# Shaping an antibody interface on a nucleotidyl transferase domain

A leucine in a loop of the target lies against the antibody's heavy chain, and the site spreads from that loop over neighbouring helices and strands. The target is a polymerase nucleotidyl transferase domain-containing protein from the TACK group, possibly a single domain of it, and the binder is an antibody Fv.

Target sequence: MELFRKATLLLRREGVLSIIFFGSRVIGKYKKDSDLDVLIIVRDEAKGLNFSESRIRFLKDTNIYLDTVIMTNTEFENNLALGTVLMGVSIAYCVTYDEINAYEKIENWSKEIRKYGAVLELPYGKFIVGRTIRKCKISFD

Starting design: VH: EVQLVQSGAEVKKPGSSVKVSCKASGYTFTDYAMHWVRQAPGQGLEWIGEIVPKDGTKKYNQKFKDRATLTVDKSTSTAYMELSSLRSEDTAVYYCARLSVENDQLYFDVWGQGTLVTVSS VL: DIQMTQSPSSVSASVGDRVTITCKASQSISNYLAWYQQKPGKSPKLLIYKANTLQSGVPSRFSDSGSGTDFTLTISSLQPEDFATYFCQQNLAFPLTFGGGTKVEIK

Backbone model:
């Protein structure tokens, strides 16, 4: 949780609508040097936001690479689909900043897509897409 | 054996439409998303869209959204791609491809043989 | 849209040569990348092995490295059957996009 807090504080700024952690560190199957995967949803007009300084600072402070995926809100809605990164998010996610109810949107979409029975095979296990094994909603204020 | 068999080559005039079929065999058709990709002569690959056969859910590349229509017939395990208002730049080989999620990656594990569509006046 | 820039566009090589193909994404795609091989007149084939797609897996001479924006496909010792065009593809987000291709030709 300290890593999620630190990343959230470095990533929050005007134009950011939601910050969503996913991947091995949310699943709980990670090595000491595993990346921290984060989805950042921004306003459509804020598509050009740059997080390079925050990523460099996070690496310096933690020795962990912050792997950012940036989507506008419109892109996020269009990528609630099979064949995108959001399949991996549906397995495990932790929302730490949310102006758009992304938590509920991901939860509802996960229920819809698990009917397909699609399997995502990762280095650390097989997971049914949409069958969420861990989810959280935490505010760092 | 998993196969995707596409309809034969077509020659079309500008302004017309083409409908390419893709018949699936050797797997449960409704368990996998179907994608359509094209390749113009001497060029790279371009994604057209996705259809999920189980419920008919569709996503399109915005470039094609107004001209492409993806459909399925579950009873024959067949996917279709229709492209309207054809132009000469639509001359390409059109592929259907099955989406698979294995080995840590999302990828197209099975491709149709391709359908050449030639648009000429 | 995520642009995929592939280099070189072509390479002339001899059997036994080491070939390196680079793919760059316009933004981070984490590890959401696939590589395909396409021979003339044929559909693309996934280089990453899937048991029921090919009689054999991906040969050990093929390797992939990279994360984020920069990715490399390496053929450690080129074989006659490896003369083909190679494409990278990002599968992070729609629209799915491909590199422009790298044609590996006989020197």
């Amino acid at each position: 949780m300290e890593l999620f807090r630190k990343a959230t504080l470095l990533l929050r700024r005007e134009g950011v609508l939601s910050i969503i952690f996913f991947g091995s560190r949310v699943i709980g199957k990670y090595k000491k040097d595993s990346d921290l995967d984060v989805l950042i949803i921004v306003r459509d007009e804020a598509k050009g936001l740059n997080f390079s300084e925050s990523r460099i600072r996070f690496l310096k402070d933690t020795n962990i690479y912050l792997d950012t995926v940036i989507m506008t809100n419109t892109e996020f809605e269009n990528n609630l689909a099979l064949g995108t990164v959001l399949m991996g998010v549906s397995i495990a996610y932790c929302v730490t900043y949310d102006e758009i109810n992304a938590y509920e949107k991901i939860e509802n979409w996960s229920k819809e897509i698990r009917k397909y029975g699609a399997v995502l095979e990762l280095p650390y296990g097989k997971f049914i897409v949409g069958r969420t094994i861990r989810k959280c909603k935490i505010s760092f204020d | 054996e998993v196969q995707l068999v596409q309809s034969g080559a077509e020659v079309k005039k500008p302004g017309s439409s083409v409908k390419v079929s893709c018949k699936a065999s050797g797997y449960t058709f409704t368990d996998y998303a179907m994608h359509w990709v094209r390749q113009a002569p001497g060029q790279g690959l371009e994604w057209i869209g996705e259809i999920v056969p189980k419920d008919g859910t569709k996503k399109y590349n915005q470039k094609f959204k107004d001209r492409a229509t993806l459909t399925v017939d579950k009873s024959t395990s067949t996917a279709y791609m229709e492209l309207s208002s054809l132009r000469s730049e639509d001359t390409a080989v059109y592929y259907c491809a099955r989406l698979s999620v294995e080995n840590d990656q999302l990828y197209f594990d099975v491709w149709g043989q391709g359908t050449l569509v030639t648009v000429s006046s | 849209d995520i642009q995929m820039t592939q280099s070189p566009s072509s390479v002339s090589a001899s059997v036994g040569d080491r070939v390196t193909i680079t793919c760059k994404a316009s933004q981070s795609i984490s590890n959401y990348l696939a590589w395909y091989q396409q021979k003339p007149g044929k559909s693309p084939k996934l280089l990453i092995y899937k048991a029921n797609t090919l009689q054999s897996g991906v040969p050990s001479r093929f390797s992939d490295s990279g994360s984020g924006t920069d990715f490399t496909l390496t053929i450690s010792s080129l074989q006659p059957e490896d003369f083909a065009t190679y494409f990278c593809q990002q599968n992070l987000a729609f629209p799915l996009t491909f590199g422009g291709g790298t044609k590996v030709e006989i020197k």

All structures and binding effects here are computed, not measured, and may be mistaken. Numbering runs sequentially along each chain rather than by an antibody scheme, and residues without a heavy-chain or light-chain label belong to the target. Each step mutates the parent, the best design so far.

## Around the A81–V85 loop

Step 1 combines heavy-chain E50→Y with light-chain N91→Y. The glutamate rests against L82, while the asparagine only grazes G83, T84 and V85. The variant is predicted to underperform the parent. It has no reliable pose, and the loss cannot be assigned to either tyrosine.

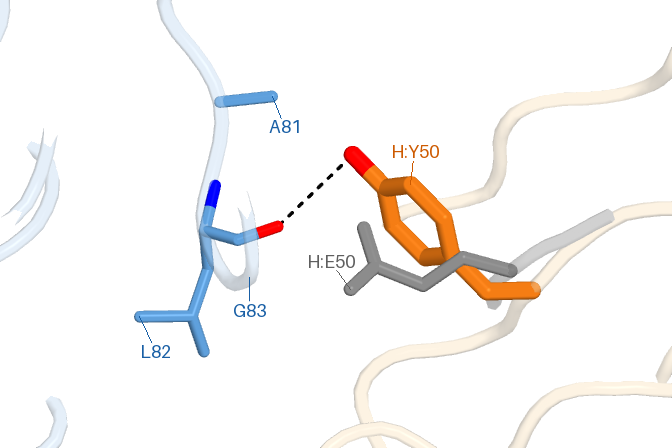
Heavy-chain E50→Y beside A81, L82 and G83, with the old side chain gray, the new one orange and target residues blue. Throughout, dashed lines are the polar contacts of just the one model drawn; some don't hold up in repeat predictions, and the text doesn't count them.

Step 2 pairs heavy-chain E50→L with light-chain N91→Y, replacing the same neighbours of the loop. The variant is modelled as a weaker binder than the parent. No dependable pose emerges. The tyrosine shared with step 1 may crowd the loop, but it is never tested alone.

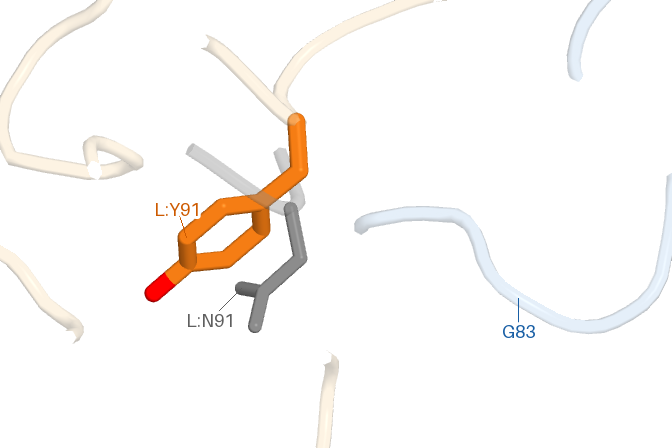
Light-chain N91→Y beside G83.

Step 3 makes heavy-chain V52→I in CDR-H2, where the valine lies against L82 and Y116. The predicted result for binding is a loss. An extra methyl group may be too much for this space, though there is no trustworthy pose to confirm it.

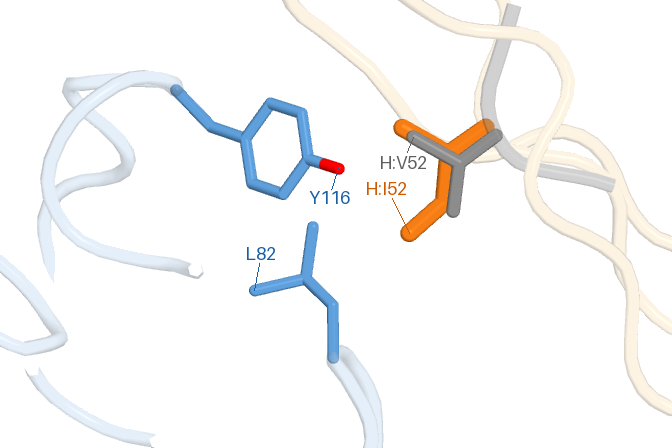
Heavy-chain V52→I with L82 and Y116.

Step 4 makes light-chain L92→V in CDR-L3. The leucine contacts V69 and V85, and its backbone hydrogen-bonds to that of V85. The computed affinity comes out behind the parent's. The pose is uncertain, but a shorter, β-branched side chain plausibly reaches this hydrophobic patch less well.

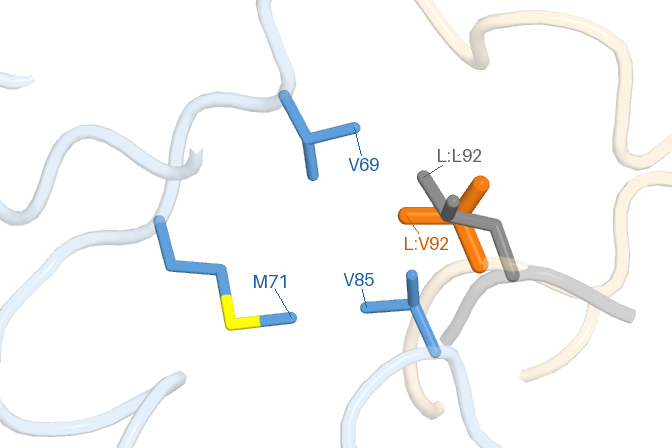
Light-chain L92→V with V69, M71 and V85.

## CDR-H3 and the surface near M87

Step 5 combines heavy-chain V101→I with light-chain L96→T. The valine sits against M87, V119 and L120, and the leucine brushes G83. The predicted effect on binding is strongly favorable, and both mutations are carried forward. The isoleucine keeps M87 and exchanges the other partners for A118, while the threonine makes no steady target contact. Heavy-chain K54 loses its hydrogen bond to the K115 backbone. A better hydrophobic fit or more room near G83 could explain the gain, but neither mutation is isolated.

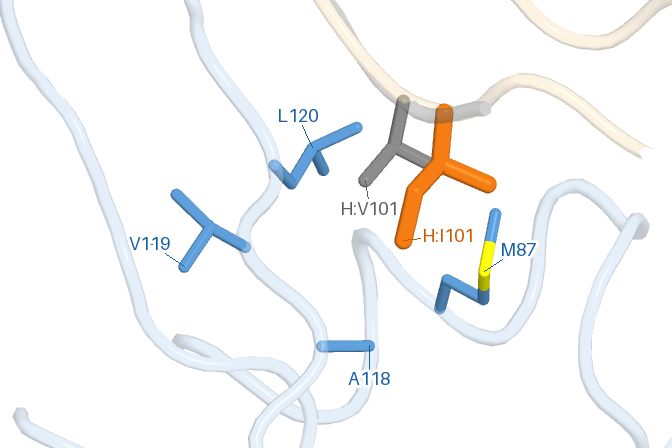
Heavy-chain V101→I with M87, A118, V119 and L120.

## Where CDR-L3 and the heavy chain meet the loop

Step 6 makes light-chain F94→H. The phenylalanine covers A81, G83 and T84, and its backbone hydrogen-bonds to N79. The variant is predicted to underperform the parent by a wide margin. It cannot be placed reliably; the smaller, more polar ring is probably a poor cover for this stretch of loop.

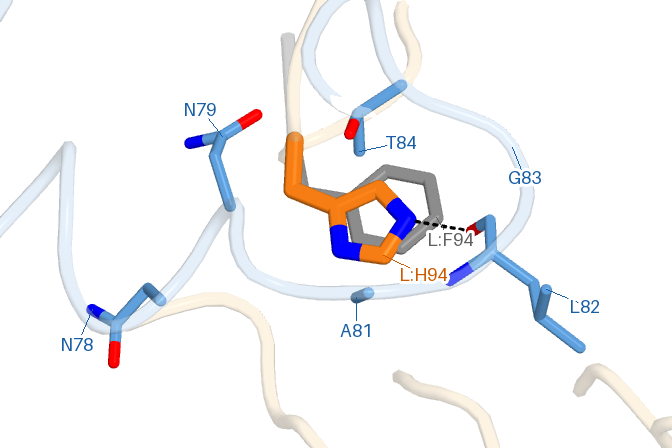
Light-chain F94→H with N79, A81, G83 and T84.

Step 7 pairs heavy-chain K59→T with light-chain K50→W. The first lysine leans on A81, and the second just reaches P123. The variant is modelled as a much weaker binder. With no credible pose, lost reach at the threonine cannot be separated from added bulk at the tryptophan.

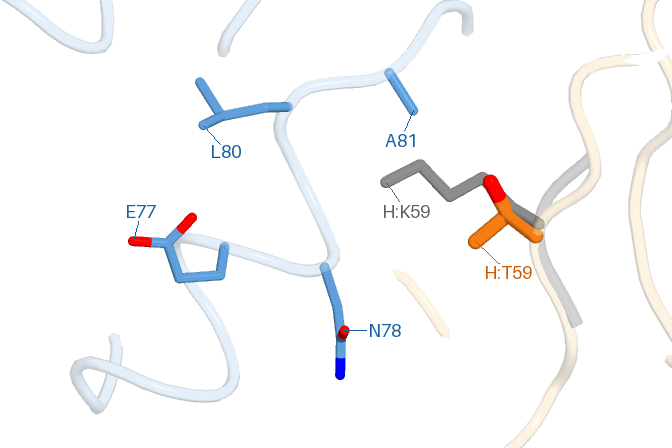
Heavy-chain K59→T with E77, N78, L80 and A81.

Step 8 makes light-chain A93→P, replacing an alanine in faint contact with M71 and N79. The prediction for binding is a large loss. The pose is unresolved. Proline restricts the backbone and could disturb the flanking residues, whose backbones hydrogen-bond to V85 and N79.

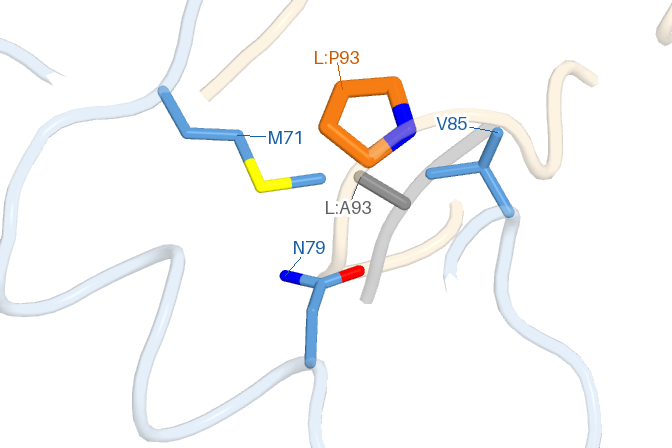
Light-chain A93→P with M71, N79 and V85.

Step 9 makes heavy-chain E50→R. In this parent the glutamate only skims A81, L82 and G83. The computed affinity comes out far behind. No reliable pose is found, but a long, positive side chain may fit badly beside a loop that offers it no acidic partner.

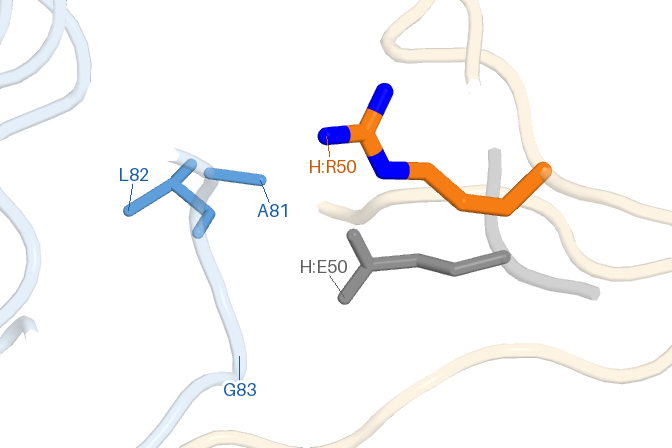
Heavy-chain E50→R with A81, L82 and G83.

Step 10 makes heavy-chain L99→I in CDR-H3, where the leucine lightly touches L82 and G83. The expected effect on binding is unfavorable. The isoleucine holds no steady contact, and heavy-chain E102 now lies near the similarly negative E121. Changing the leucine's shape may shift CDR-H3 toward this repulsion.

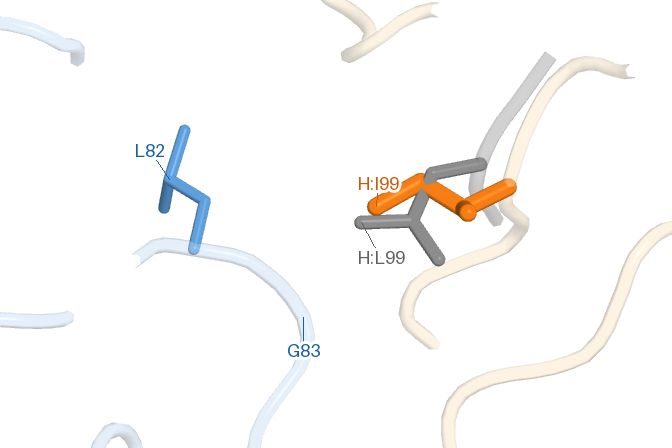
Heavy-chain L99→I with L82 and G83.

Step 11 combines heavy-chain K54→V with light-chain A93→Y. The lysine lies along Y116 and hydrogen-bonds to its backbone, while the alanine grazes M71 and N79. The variant is predicted to fall far short of the parent. Its pose is uncertain. Valine cannot make a side-chain hydrogen bond and tyrosine may overfill the alanine's space, so either could be responsible.

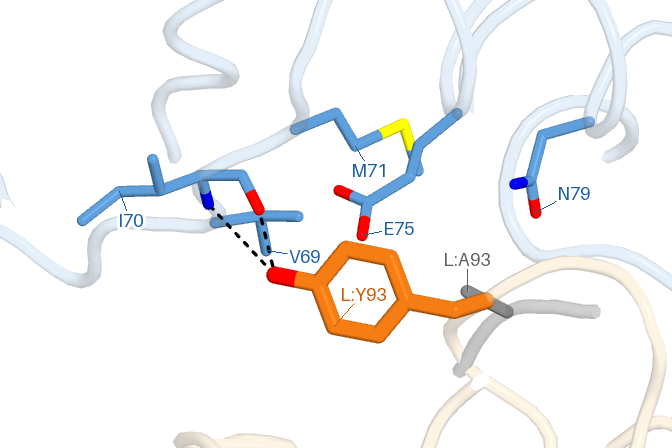
Light-chain A93→Y with V69, I70, M71, E75 and N79.

## CDR-L1 and the acidic patch

Step 12 makes light-chain S30→R, replacing a serine that hydrogen-bonds to D67. The variant is modelled as a much stronger binder and becomes the parent. The arginine forms salt bridges with D37 and D67 and rests against F22 and D67. Its length and broad, positive guanidinium group probably let it engage acids that serine cannot span. Elsewhere, heavy-chain D55 gains a salt bridge with K115, while heavy-chain D104 loses its backbone bond to E121 and its contact with L122.

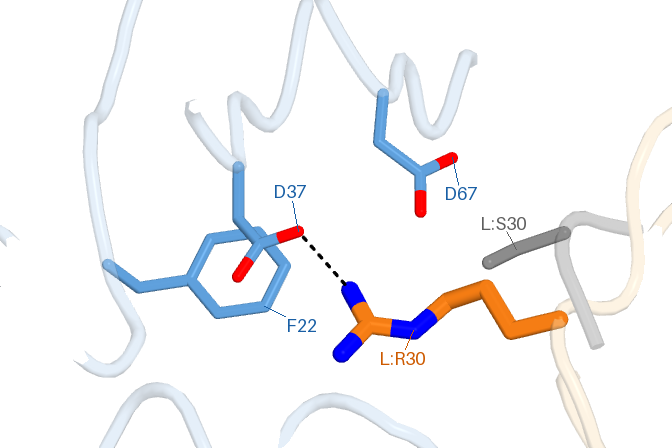
Light-chain S30→R with F22, D37 and D67.

Step 13 pairs light-chain S28→L with light-chain Y32→F. The serine now only brushes D67, and the tyrosine lies on V85. The predicted result for binding is a gain, and both mutations are kept. The leucine settles against R55 and D67, while the phenylalanine retains V85. New hydrogen bonds join the backbones of heavy-chain D104 and V119, the light-chain D1 backbone and E75, and light-chain Q27 and the I70 backbone. Heavy-chain I101 loses its packing against A118. The leucine's added surface may help, but its share cannot be separated from that of removing the tyrosine hydroxyl.

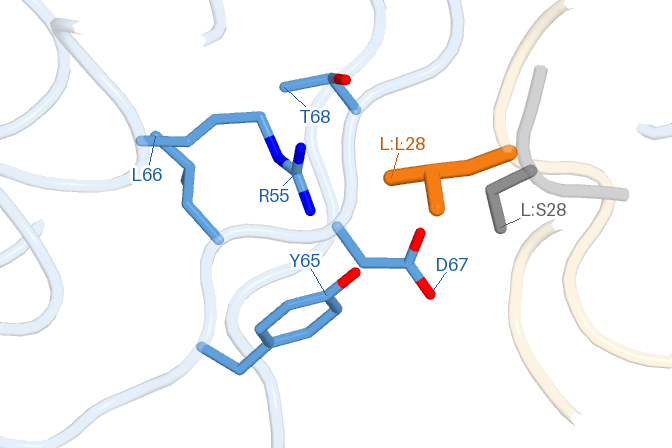
Light-chain S28→L with R55, Y65 and D67.

## The strands and the loop between them

Step 14 combines heavy-chain D104→M with light-chain R30→H. The aspartate contacts L120 and pairs its backbone with that of V119; the arginine bridges D37 and D67 beside F22. The computed affinity comes out behind the parent's. The methionine pairs its backbone with E121 and lies against L122 and P123. The histidine still touches D67, but the salt bridges and F22 contact disappear, as do the hydrogen bonds from light-chain D1 and light-chain Q27. Lost charge pairing plausibly outweighs new CDR-H3 packing against M87 and T84, although the methionine may also cost something.

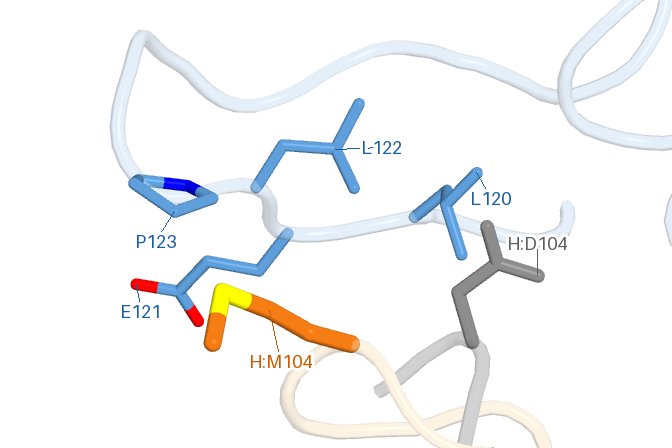
Heavy-chain D104→M with L120, E121, L122 and P123, the old binder laid onto the new pose.

Step 15 makes heavy-chain E50→I, where the glutamate is in marginal contact with A81 and L82. The predicted effect on binding is roughly neutral, and the parent stays. The isoleucine only grazes L82, and heavy-chain D104 loses its backbone bond to V119. The negative charge therefore seems dispensable, though a compact hydrophobic replacement brings no clear benefit.

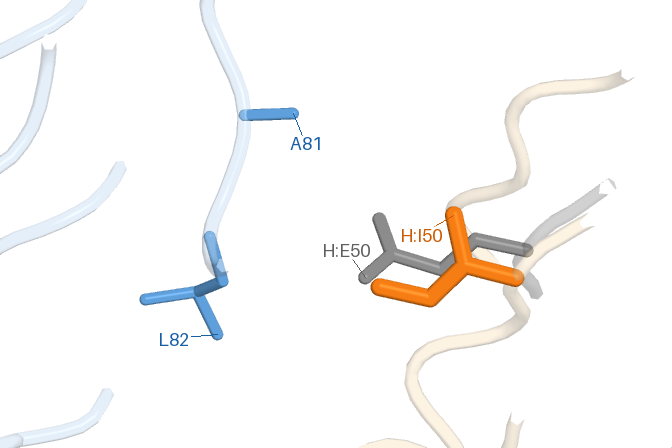
Heavy-chain E50→I with A81 and L82.

Step 16 makes light-chain Q27→M, replacing a glutamine that hydrogen-bonds to the I70 backbone. The variant is predicted to underperform the parent severely. The methionine lies against V69 and I70, while heavy-chain E50 gains packing with L82 and heavy-chain I101 with A118. These nonpolar contacts apparently cannot replace an amide that satisfies a polar backbone group.

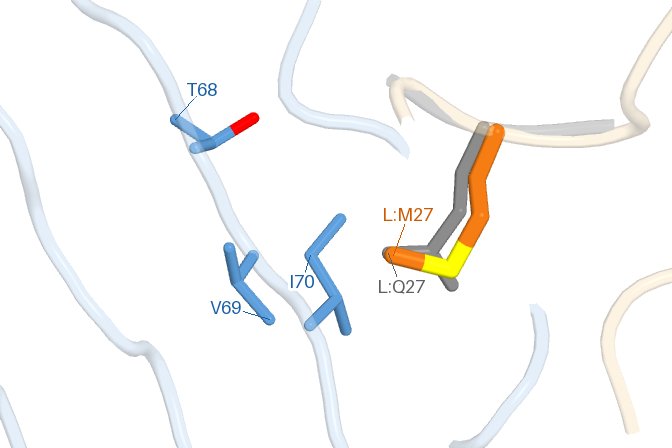
Light-chain Q27→M with T68, V69 and I70.

Step 17 pairs heavy-chain L99→Q with light-chain L28→R. The first leucine skims L82 and G83, and the second rests on R55 and D67. The variant is modelled as a weaker binder. The glutamine only brushes G83. The arginine forms a salt bridge with D67 and both packs against and hydrogen-bonds to Y65, but it also approaches the positive R55. Heavy-chain D104 loses its bond to V119, heavy-chain L106 its packing with M87, and light-chain F94 its packing with G83. Charge repulsion, a shifted CDR-H3 or both may be responsible.

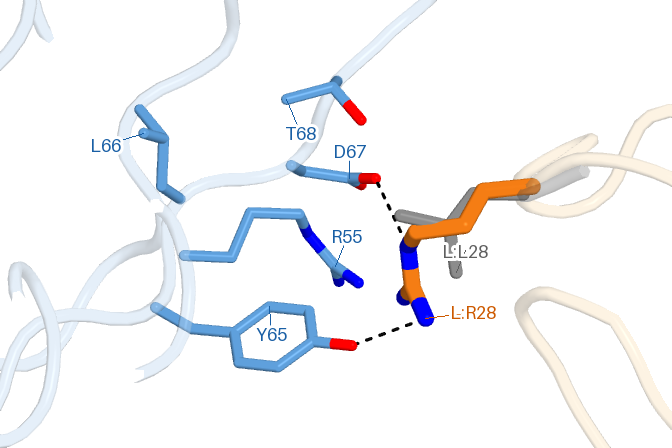
Light-chain L28→R with R55, Y65 and D67.

## The interface as a whole

The best design is the one from step 13, which is predicted to bind far better than the start and has a confidently modelled interface. It carries heavy-chain V101→I and the light-chain mutations S28→L, S30→R, Y32→F and L96→T.

Final design: VH: EVQLVQSGAEVKKPGSSVKVSCKASGYTFTDYAMHWVRQAPGQGLEWIGEIVPKDGTKKYNQKFKDRATLTVDKSTSTAYMELSSLRSEDTAVYYCARLSIENDQLYFDVWGQGTLVTVSS VL: DIQMTQSPSSVSASVGDRVTITCKASQLIRNFLAWYQQKPGKSPKLLIYKANTLQSGVPSRFSDSGSGTDFTLTISSLQPEDFATYFCQQNLAFPTTFGGGTKVEIK

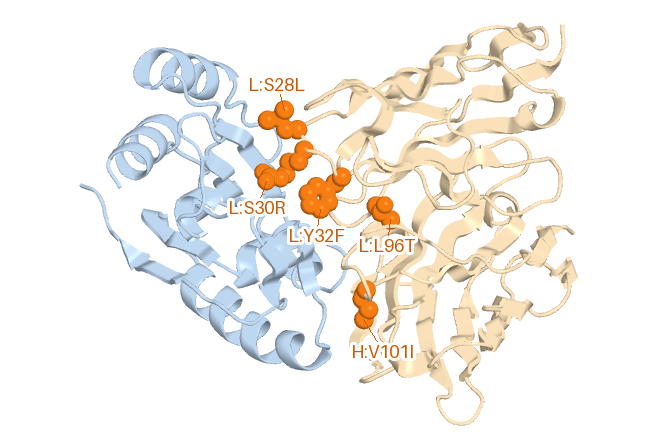
The final complex, with the target pale blue, the binder pale orange and side chains that differ from the start as orange spheres.

In CDR-L1, the predictions favor arginine at light-chain 30 to engage D37 and D67, and a hydrogen-bonding glutamine at light-chain 27 for the I70 backbone. In CDR-L3 they favor hydrophobic cover, with light-chain L92 on V69 and V85 and light-chain F94 on A81, G83 and T84. Single mutations support each of these choices. Light-chain L28 with light-chain F32, and heavy-chain I101 with light-chain T96, are favored only as pairs.

Across the rest of the site, the predictions favor keeping the compact heavy-chain V52 against L82 and Y116, and leucine at heavy-chain 99. Heavy-chain D55 pairs with K115 and heavy-chain L106 covers G83 and M87, though neither is tested by mutation. The changes to avoid are proline at light-chain 93, arginine at heavy-chain 50, smaller or more polar replacements for the CDR-L3 hydrophobic residues, and trading the hydrogen bond to I70 for nonpolar contact.